Antibody changes at a helical surface of a muconolactone Delta-isomerase family protein

The target was a muconolactone Delta-isomerase family protein from Actinomycetes, possibly a single domain of it. The site comprised two helical stretches and their adjoining loops, with charged side chains scattered among hydrophobic ones. The binder was an antibody Fv, numbered here sequentially along each chain. Every structure and effect described was predicted, and no binding was measured.

Target sequence: MRIQIDTGDLQAAAVDALRAEEAVRARALAESGVLRRLWRIPGQWANWGLWMAYDEAELQAVLDSLPLRPYMHIDINALDSHPNDPETPGQKAKNMRGSVA

Starting Fv: VH: QVQLVQSGAEVKKPGSSVKVSCKASGYNFRFHIYNWVRQAPGQGLEWMGEIFPFIDFVYYNEKFKAKATITADKSTSTAYMELSSLRSEDTAVYYCARGFSSHNPEHGYWGQGTTVTVSS VL: DIQMTQSPSSLSASVGDRVTITCRASQDISNFLNWYQQKPGKAPKLLIYYASKLASGVPSRFSGSGSGTDFTFTISSLQPEDIATYFCQQLLIPSFTFGGGTKVEIK

Computed backbone of the complex, before any changes:
Amino acid sequence: MRIQIDTGDLQAAAVDALRAEEAVRARALAESGVLRRLWRIPGQWANWGLWMAYDEAELQAVLDSLPLRPYMHIDINALDSHPNDPETPGQKAKNMRGSVA
Amino acid sequence: QVQLVQSGAEVKKPGSSVKVSCKASGYNFRFHIYNWVRQAPGQGLEWMGEIFPFIDFVYYNEKFKAKATITADKSTSTAYMELSSLRSEDTAVYYCARGFSSHNPEHGYWGQGTTVTVSS
Amino acid sequence: DIQMTQSPSSLSASVGDRVTITCRASQDISNFLNWYQQKPGKAPKLLIYYASKLASGVPSRFSGSGSGTDFTFTISSLQPEDIATYFCQQLLIPSFTFGGGTKVEIK
Repeated sequence: MRIQIDTGDLQAAAVDALRAEEAVRARALAESGVLRRLWRIPGQWANWGLWMAYDEAELQAVLDSLPLRPYMHIDINALDSHPNDPETPGQKAKNMRGSVA
Repeated sequence: QVQLVQSGAEVKKPGSSVKVSCKASGYNFRFHIYNWVRQAPGQGLEWMGEIFPFIDFVYYNEKFKAKATITADKSTSTAYMELSSLRSEDTAVYYCARGFSSHNPEHGYWGQGTTVTVSS
Repeated sequence: DIQMTQSPSSLSASVGDRVTITCRASQDISNFLNWYQQKPGKAPKLLIYYASKLASGVPSRFSGSGSGTDFTFTISSLQPEDIATYFCQQLLIPSFTFGGGTKVEIK
């Protein structure tokens, strides 16, 4: 998912308040396992994120809960597991050699 | 049809506690934010806090953080608010409402209100 | 917290009159403002969202305008069933503050 934020003419104090509330919500989303990864896009107020949801309705419910939602331009790309993903649990297990302390 | 049905009126003594319930029906309970709002007699409305059951997220108005505990039970589609150490100034109608977060017309769903009266 | 100053606190008007209520936010809230109607003993009912959009099933005599810090709610032709208290609410950030309310009565 790619999110770009544009607060328009909103005053700096209101922007700061929204960002503080957004950080609280993002931490809760990370703890819940819904927000897996988040990367800043250099040079703009935007990010790429890896989000986990059962379906689009769940994802939409979470997005609608975000303090900065009104200022977000969102591009969603559905992803499936890939057998060559280095982070695939079975792949990690297959590639493990015995670990020694 | 979306409905929020709250528990009945309560009369309590100072120092006790009360737990108000808000049962949701007609939709998927865990995917919405539920808010608690109080209205003291002859007074305006005050937002007390919110819960997002899907991620077990609770956020309180700082004024009520020591007074209220907001929880939800996903298996019964019910949100709760417990008020502790009741005082006479806690006498009010307490509403639950859905969708108070910032940008969604769904925030038009309110429970019928629960009157809590604190008297000796 | 964002304070909401609503005026007047009460008004009295005749059936058919144009009624205007204002809210002012202590800081820019863009268009994140709702208007509610509350009749005695009832929960608030949403009338206007995003400052100017009419909620489903709400009569067209109700309207809202404004952005930023100054907002106006209008009843174009007051009806007997419009006797109620009206509240604004900012929805930008917690504590999602309500205005103090305006009690509307018929002369």

In the starting model, the heavy chain lay across target Val24 to Ser32 and Glu58 to Pro70, with salt bridges to Arg25 and Glu58. The light chain covered Gln11 to Glu21, along with Pro70 and Tyr71. This design served as the initial lead.

The first mutant, heavy-chain S102I, replaced a CDR-H3 serine that grazed target Leu66, Pro67 and Pro70. Predicted affinity was essentially unchanged, and the lead stayed. Isoleucine packed against Pro70, but this small hydrophobic contact apparently added little.

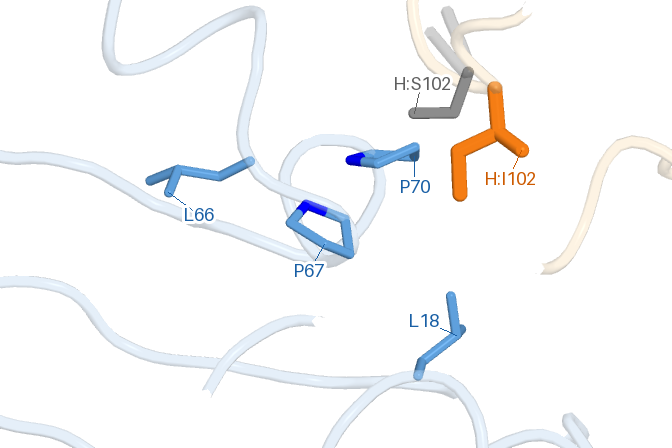
Heavy-chain S102I near target Leu18, Leu66, Pro67 and Pro70, with the old side chain gray, the new one orange and target residues blue. Each close-up shows one of several predicted models, with close polar atoms joined by dashes; the text follows the consensus of the predictions, so the two can differ.

Light-chain S30D altered a CDR-L1 serine that brushed target Leu10 and Tyr71. It was computed to be neutral and was not kept. The aspartate found no lasting partner, while heavy-chain His103 shifted from target Asp64 and Arg69 toward Pro67.

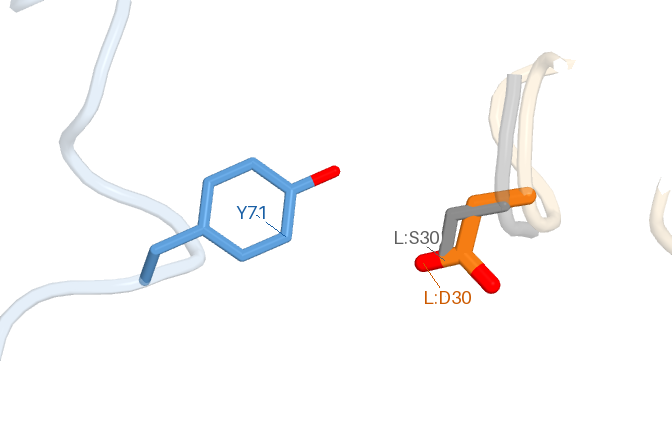
Light-chain S30D beside target Tyr71.

Light-chain P94L replaced a CDR-L3 proline resting on target Glu21. The change was expected to enhance affinity, and this mutant became the current lead. Leucine preserved the packing and added a backbone hydrogen bond to Glu21. Proline lacks an amide hydrogen, so freeing that donor plausibly helped.

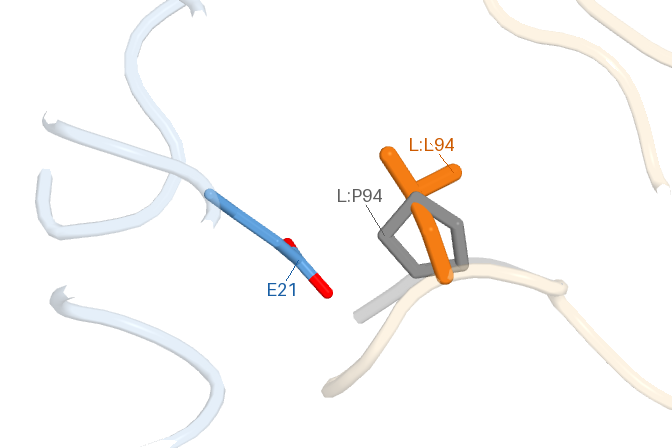
Light-chain P94L beside target Glu21.

Heavy-chain F57L took away a CDR-H2 ring that lay over target Val24, Arg25 and Ala28. Computed to be strongly unfavorable, it was dropped. The mutant could not be placed confidently on the target, so its contacts were unknown. Leucine may have been too small, and the wrong shape, to replace a flat ring against this helix.

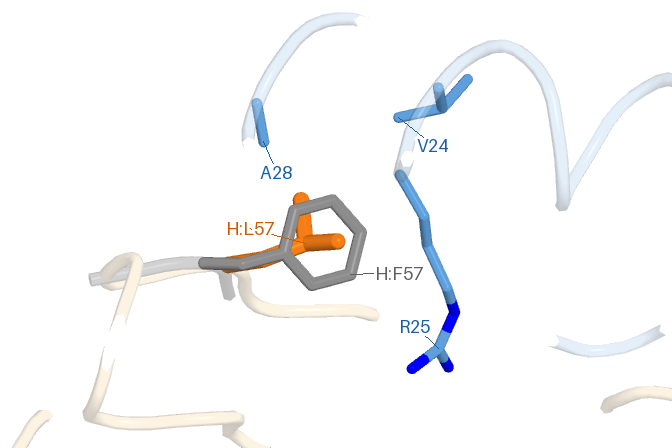
Heavy-chain F57L with target Val24, Arg25 and Ala28.

Heavy-chain S102R and H103Y came together. In the current lead, Ser102 touched target Pro70, while His103 hydrogen-bonded to Asp64 and packed against Asp64, Arg69 and Pro70. The pair was computed to be favorable and was carried forward. Arg102 stretched across target Leu18, Pro67 and Pro70 and formed a salt bridge with Glu21. Tyr103 retained the histidine's packing but hydrogen-bonded to Arg69 instead, and heavy-chain Ile33 left target Ser65. Arginine's long stem and charged tip seemed well matched to a greasy patch ending in an acid, although neither change was isolated.

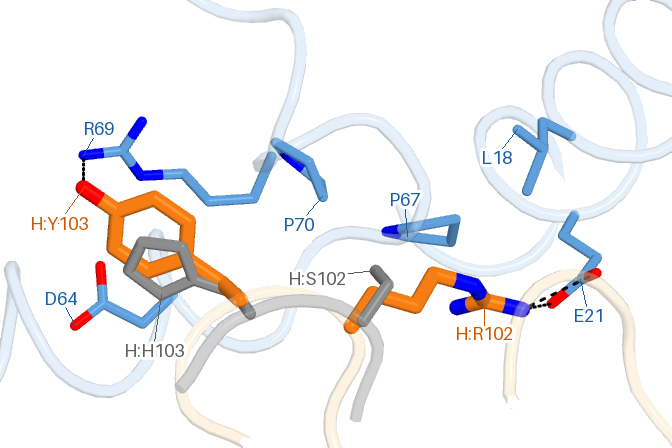
Heavy-chain S102R and H103Y among target Leu18, Glu21, Asp64, Pro67, Arg69 and Pro70.

Light-chain L92N and L94K replaced two CDR-L3 leucines, the first skimming target Leu10, Ala14, Leu18 and Tyr71, the second packed and hydrogen-bonded to Glu21. Together they were expected to reduce affinity sharply, and the lead stood. Asn92 gained a hydrogen bond to Tyr71 and Lys94 kept both Glu21 interactions, but the lysine lay near target Arg25, and heavy-chain Tyr103 lost Pro70. Charge repulsion could have contributed, as could a polar group beside a hydrophobic patch.

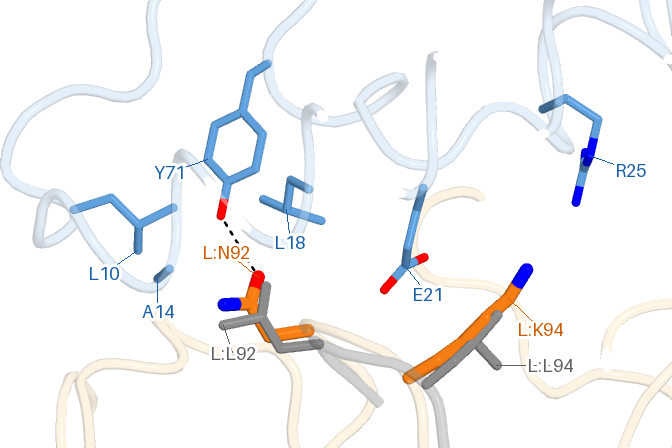
Light-chain L92N and L94K with target Leu10, Ala14, Leu18, Glu21, Arg25 and Tyr71.

Heavy-chain R102Y and light-chain L94N altered two partners of target Glu21: the arginine that formed the salt bridge and the leucine that made the backbone hydrogen bond. The mutant was computed to be highly unfavorable and was discarded. No reliable binding arrangement emerged. Tyrosine could not have supplied the positive charge, but the damage could not be assigned to either change.

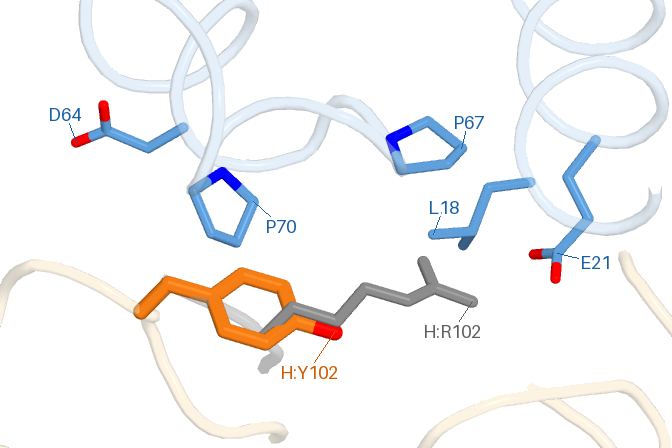
Heavy-chain R102Y laid onto the earlier design's pose, with target Leu18, Glu21, Asp64, Pro67 and Pro70.

Heavy-chain F100Y, at a CDR-H3 position without lasting target contact, was paired with light-chain I93L, where isoleucine sat on target Ala14 and Ala17. This combination was expected to reduce affinity and was set aside. Tyr100 stayed clear of the target, and Leu93 traded Ala14 for Leu18. Although heavy-chain Ile33 and light-chain Leu92 gained contacts, leucine's different branching may have fitted less well, or the tyrosine may have disturbed its loop.

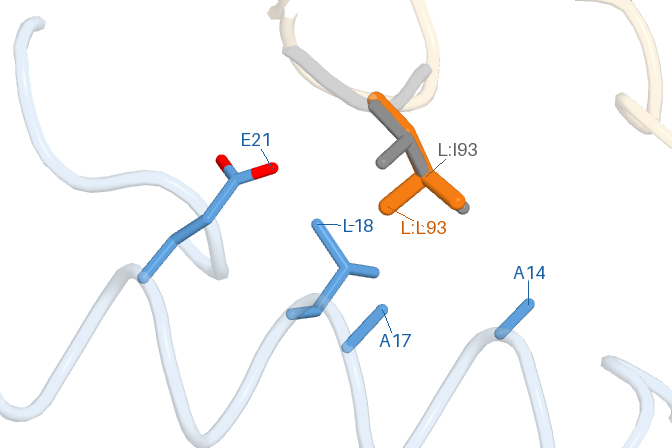
Light-chain I93L with target Ala14, Ala17, Leu18 and Glu21.

Heavy-chain F31K and F54L replaced two rings, one in CDR-H1 on target Glu58 and Ala61, the other in CDR-H2 on Val34, Glu58 and Val62. The computed effect was favorable, making this the current lead. Lys31 kept the same partners, and Leu54 kept all but Val34. A positive charge near Glu58 might have helped, but no new salt bridge appeared, and the contacts did not explain the gain.

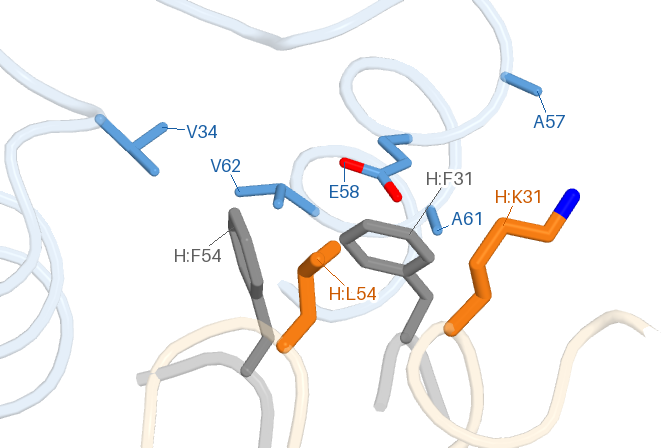
Heavy-chain F31K and F54L with target Val34, Ala57, Glu58, Ala61 and Val62.

Heavy-chain K31L and Y103R changed the lysine on target Glu58 and Ala61 and the tyrosine on Asp64 and Arg69. Affinity was expected to stay about level, so the lead was retained. Leu31 also reached Ala57, while Arg103 formed a salt bridge with Asp64 but approached the like-charged Arg69. Other heavy-chain contacts came and went, and gains and losses perhaps cancelled.

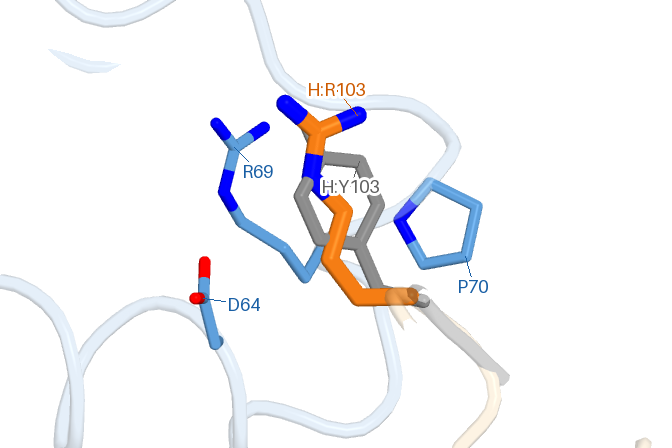
Heavy-chain Y103R with target Asp64, Arg69 and Pro70.

Heavy-chain E50Q neutralized the CDR-H2 partner of target Arg25, while light-chain F32K removed a CDR-L1 ring from Pro70 and Tyr71. The pair was computed to make little difference and was not adopted. Both new residues only grazed those partners. Light-chain Leu94 lost its hydrogen bond, and light-chain Ile93 moved from target Ala14 to Leu18. New packing on Val24 and Leu10 may have compensated, but none of the lost interactions appeared indispensable.

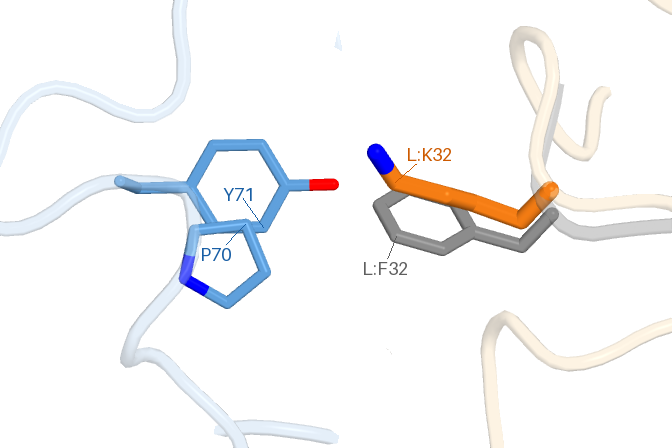
Light-chain F32K beside target Pro70 and Tyr71.

Heavy-chain Y34I, at a CDR-H1 position with no persistent target contact, accompanied heavy-chain R102P, at the arginine spanning target Leu18, Glu21, Pro67 and Pro70. A large reduction in affinity was expected, and both were rejected. Ile34 remained out of contact, and Pro102 reached only Pro70. Losing the salt bridge and most of the packing was a likely cause, though either change could also have distorted the antibody.

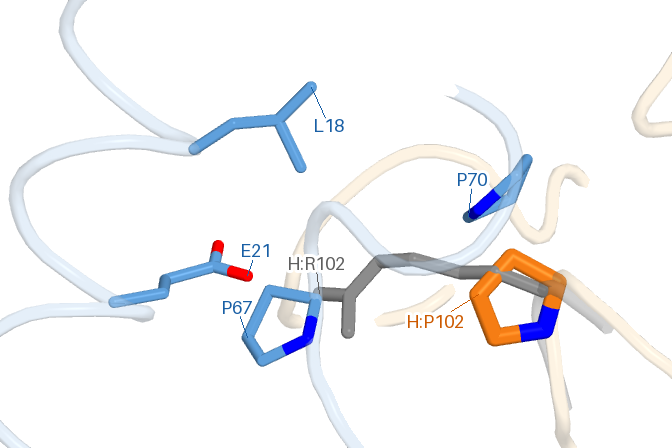
Heavy-chain R102P with target Leu18, Glu21, Pro67 and Pro70.

Light-chain S30L and I93K replaced the serine near target Leu10 and Tyr71 and the isoleucine on Ala14 and Ala17. The computed result was unfavorable, leaving the lead in place. Leu30 packed onto Leu10 and Ala14, but Lys93 abandoned both alanines for Glu21 without forming a salt bridge, and heavy-chain Arg102 lost Pro70. The added packing perhaps failed to repay what the isoleucine had provided.

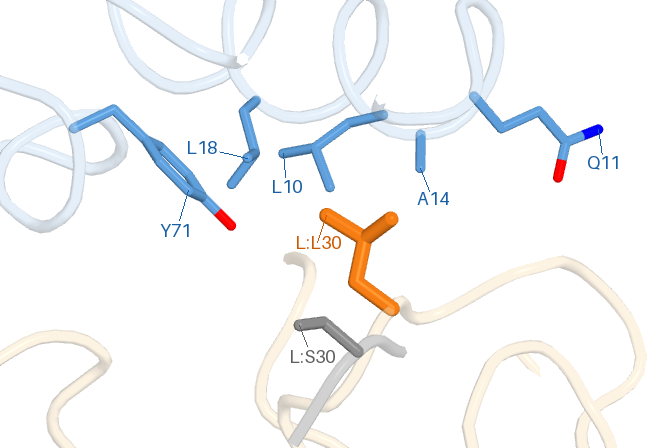
Light-chain S30L with target Leu10, Gln11, Ala14, Leu18 and Tyr71.

Heavy-chain S101I and Y103T altered a serine just touching target Asp64 and the tyrosine that packed there and hydrogen-bonded to Arg69. No appreciable change in affinity was expected, and neither was kept. Ile101 made no stable contact, while Thr103 hydrogen-bonded to the Asp64 backbone and packed on Arg69 and Pro70. Position 103 thus seemed to accept quite different polar side chains.

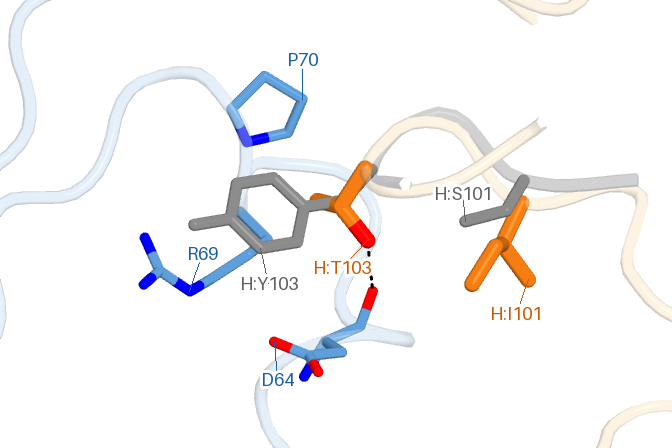
Heavy-chain S101I and Y103T with target Asp64, Arg69 and Pro70.

Light-chain I93P changed only the isoleucine on target Ala14 and Ala17. It was expected to reduce affinity and was not retained. Proline reached just Ala17, although light-chain Leu92 picked up Ala14. The smaller ring probably covered the helix less well, or constrained the loop awkwardly.

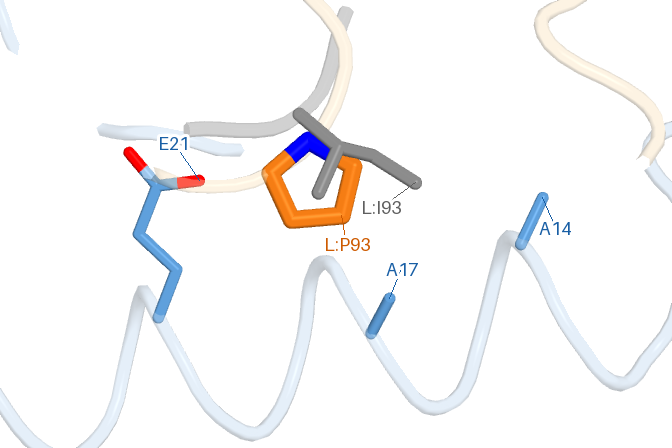
Light-chain I93P with target Ala14, Ala17 and Glu21.

The best design overall carried heavy-chain F31K, F54L, S102R and H103Y with light-chain P94L. Its interface was modelled with confidence, and it was expected to have much higher affinity than the starting antibody.

Final Fv: VH: QVQLVQSGAEVKKPGSSVKVSCKASGYNFRKHIYNWVRQAPGQGLEWMGEIFPLIDFVYYNEKFKAKATITADKSTSTAYMELSSLRSEDTAVYYCARGFSRYNPEHGYWGQGTTVTVSS VL: DIQMTQSPSSLSASVGDRVTITCRASQDISNFLNWYQQKPGKAPKLLIYYASKLASGVPSRFSGSGSGTDFTFTISSLQPEDIATYFCQQLLILSFTFGGGTKVEIK

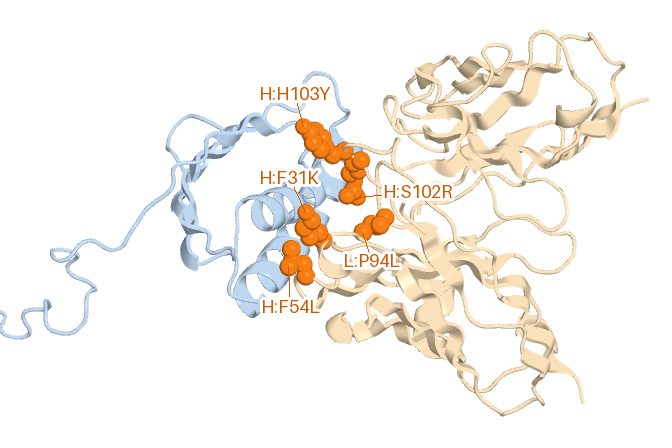
The final complex, with the target pale blue, the binder pale orange and side chains differing from the start shown as orange spheres.

The predictions favored an aromatic ring at heavy-chain 57 over target Val24, Arg25 and Ala28, isoleucine at light-chain 93 against Ala14 and Ala17, and leucine at light-chain 94 against Glu21. Each preference had support from a single change. They also favored arginine at heavy-chain 102, crossing target Leu18, Pro67 and Pro70 to pair with Glu21, although that evidence came from paired changes. Around target Glu58, lysine and leucine at heavy-chain 31 and 54 were preferred together over two phenylalanines, while heavy-chain 103 tolerated several side chains capable of hydrogen bonding.

The computed results argued against swapping the heavy-chain 57 ring for leucine, putting proline at light-chain 93 or 94 and, less certainly, giving up heavy-chain Arg102 or placing a positive charge at light-chain 94 near target Arg25. An added salt bridge or hydrophobic contact did not by itself guarantee better predicted affinity.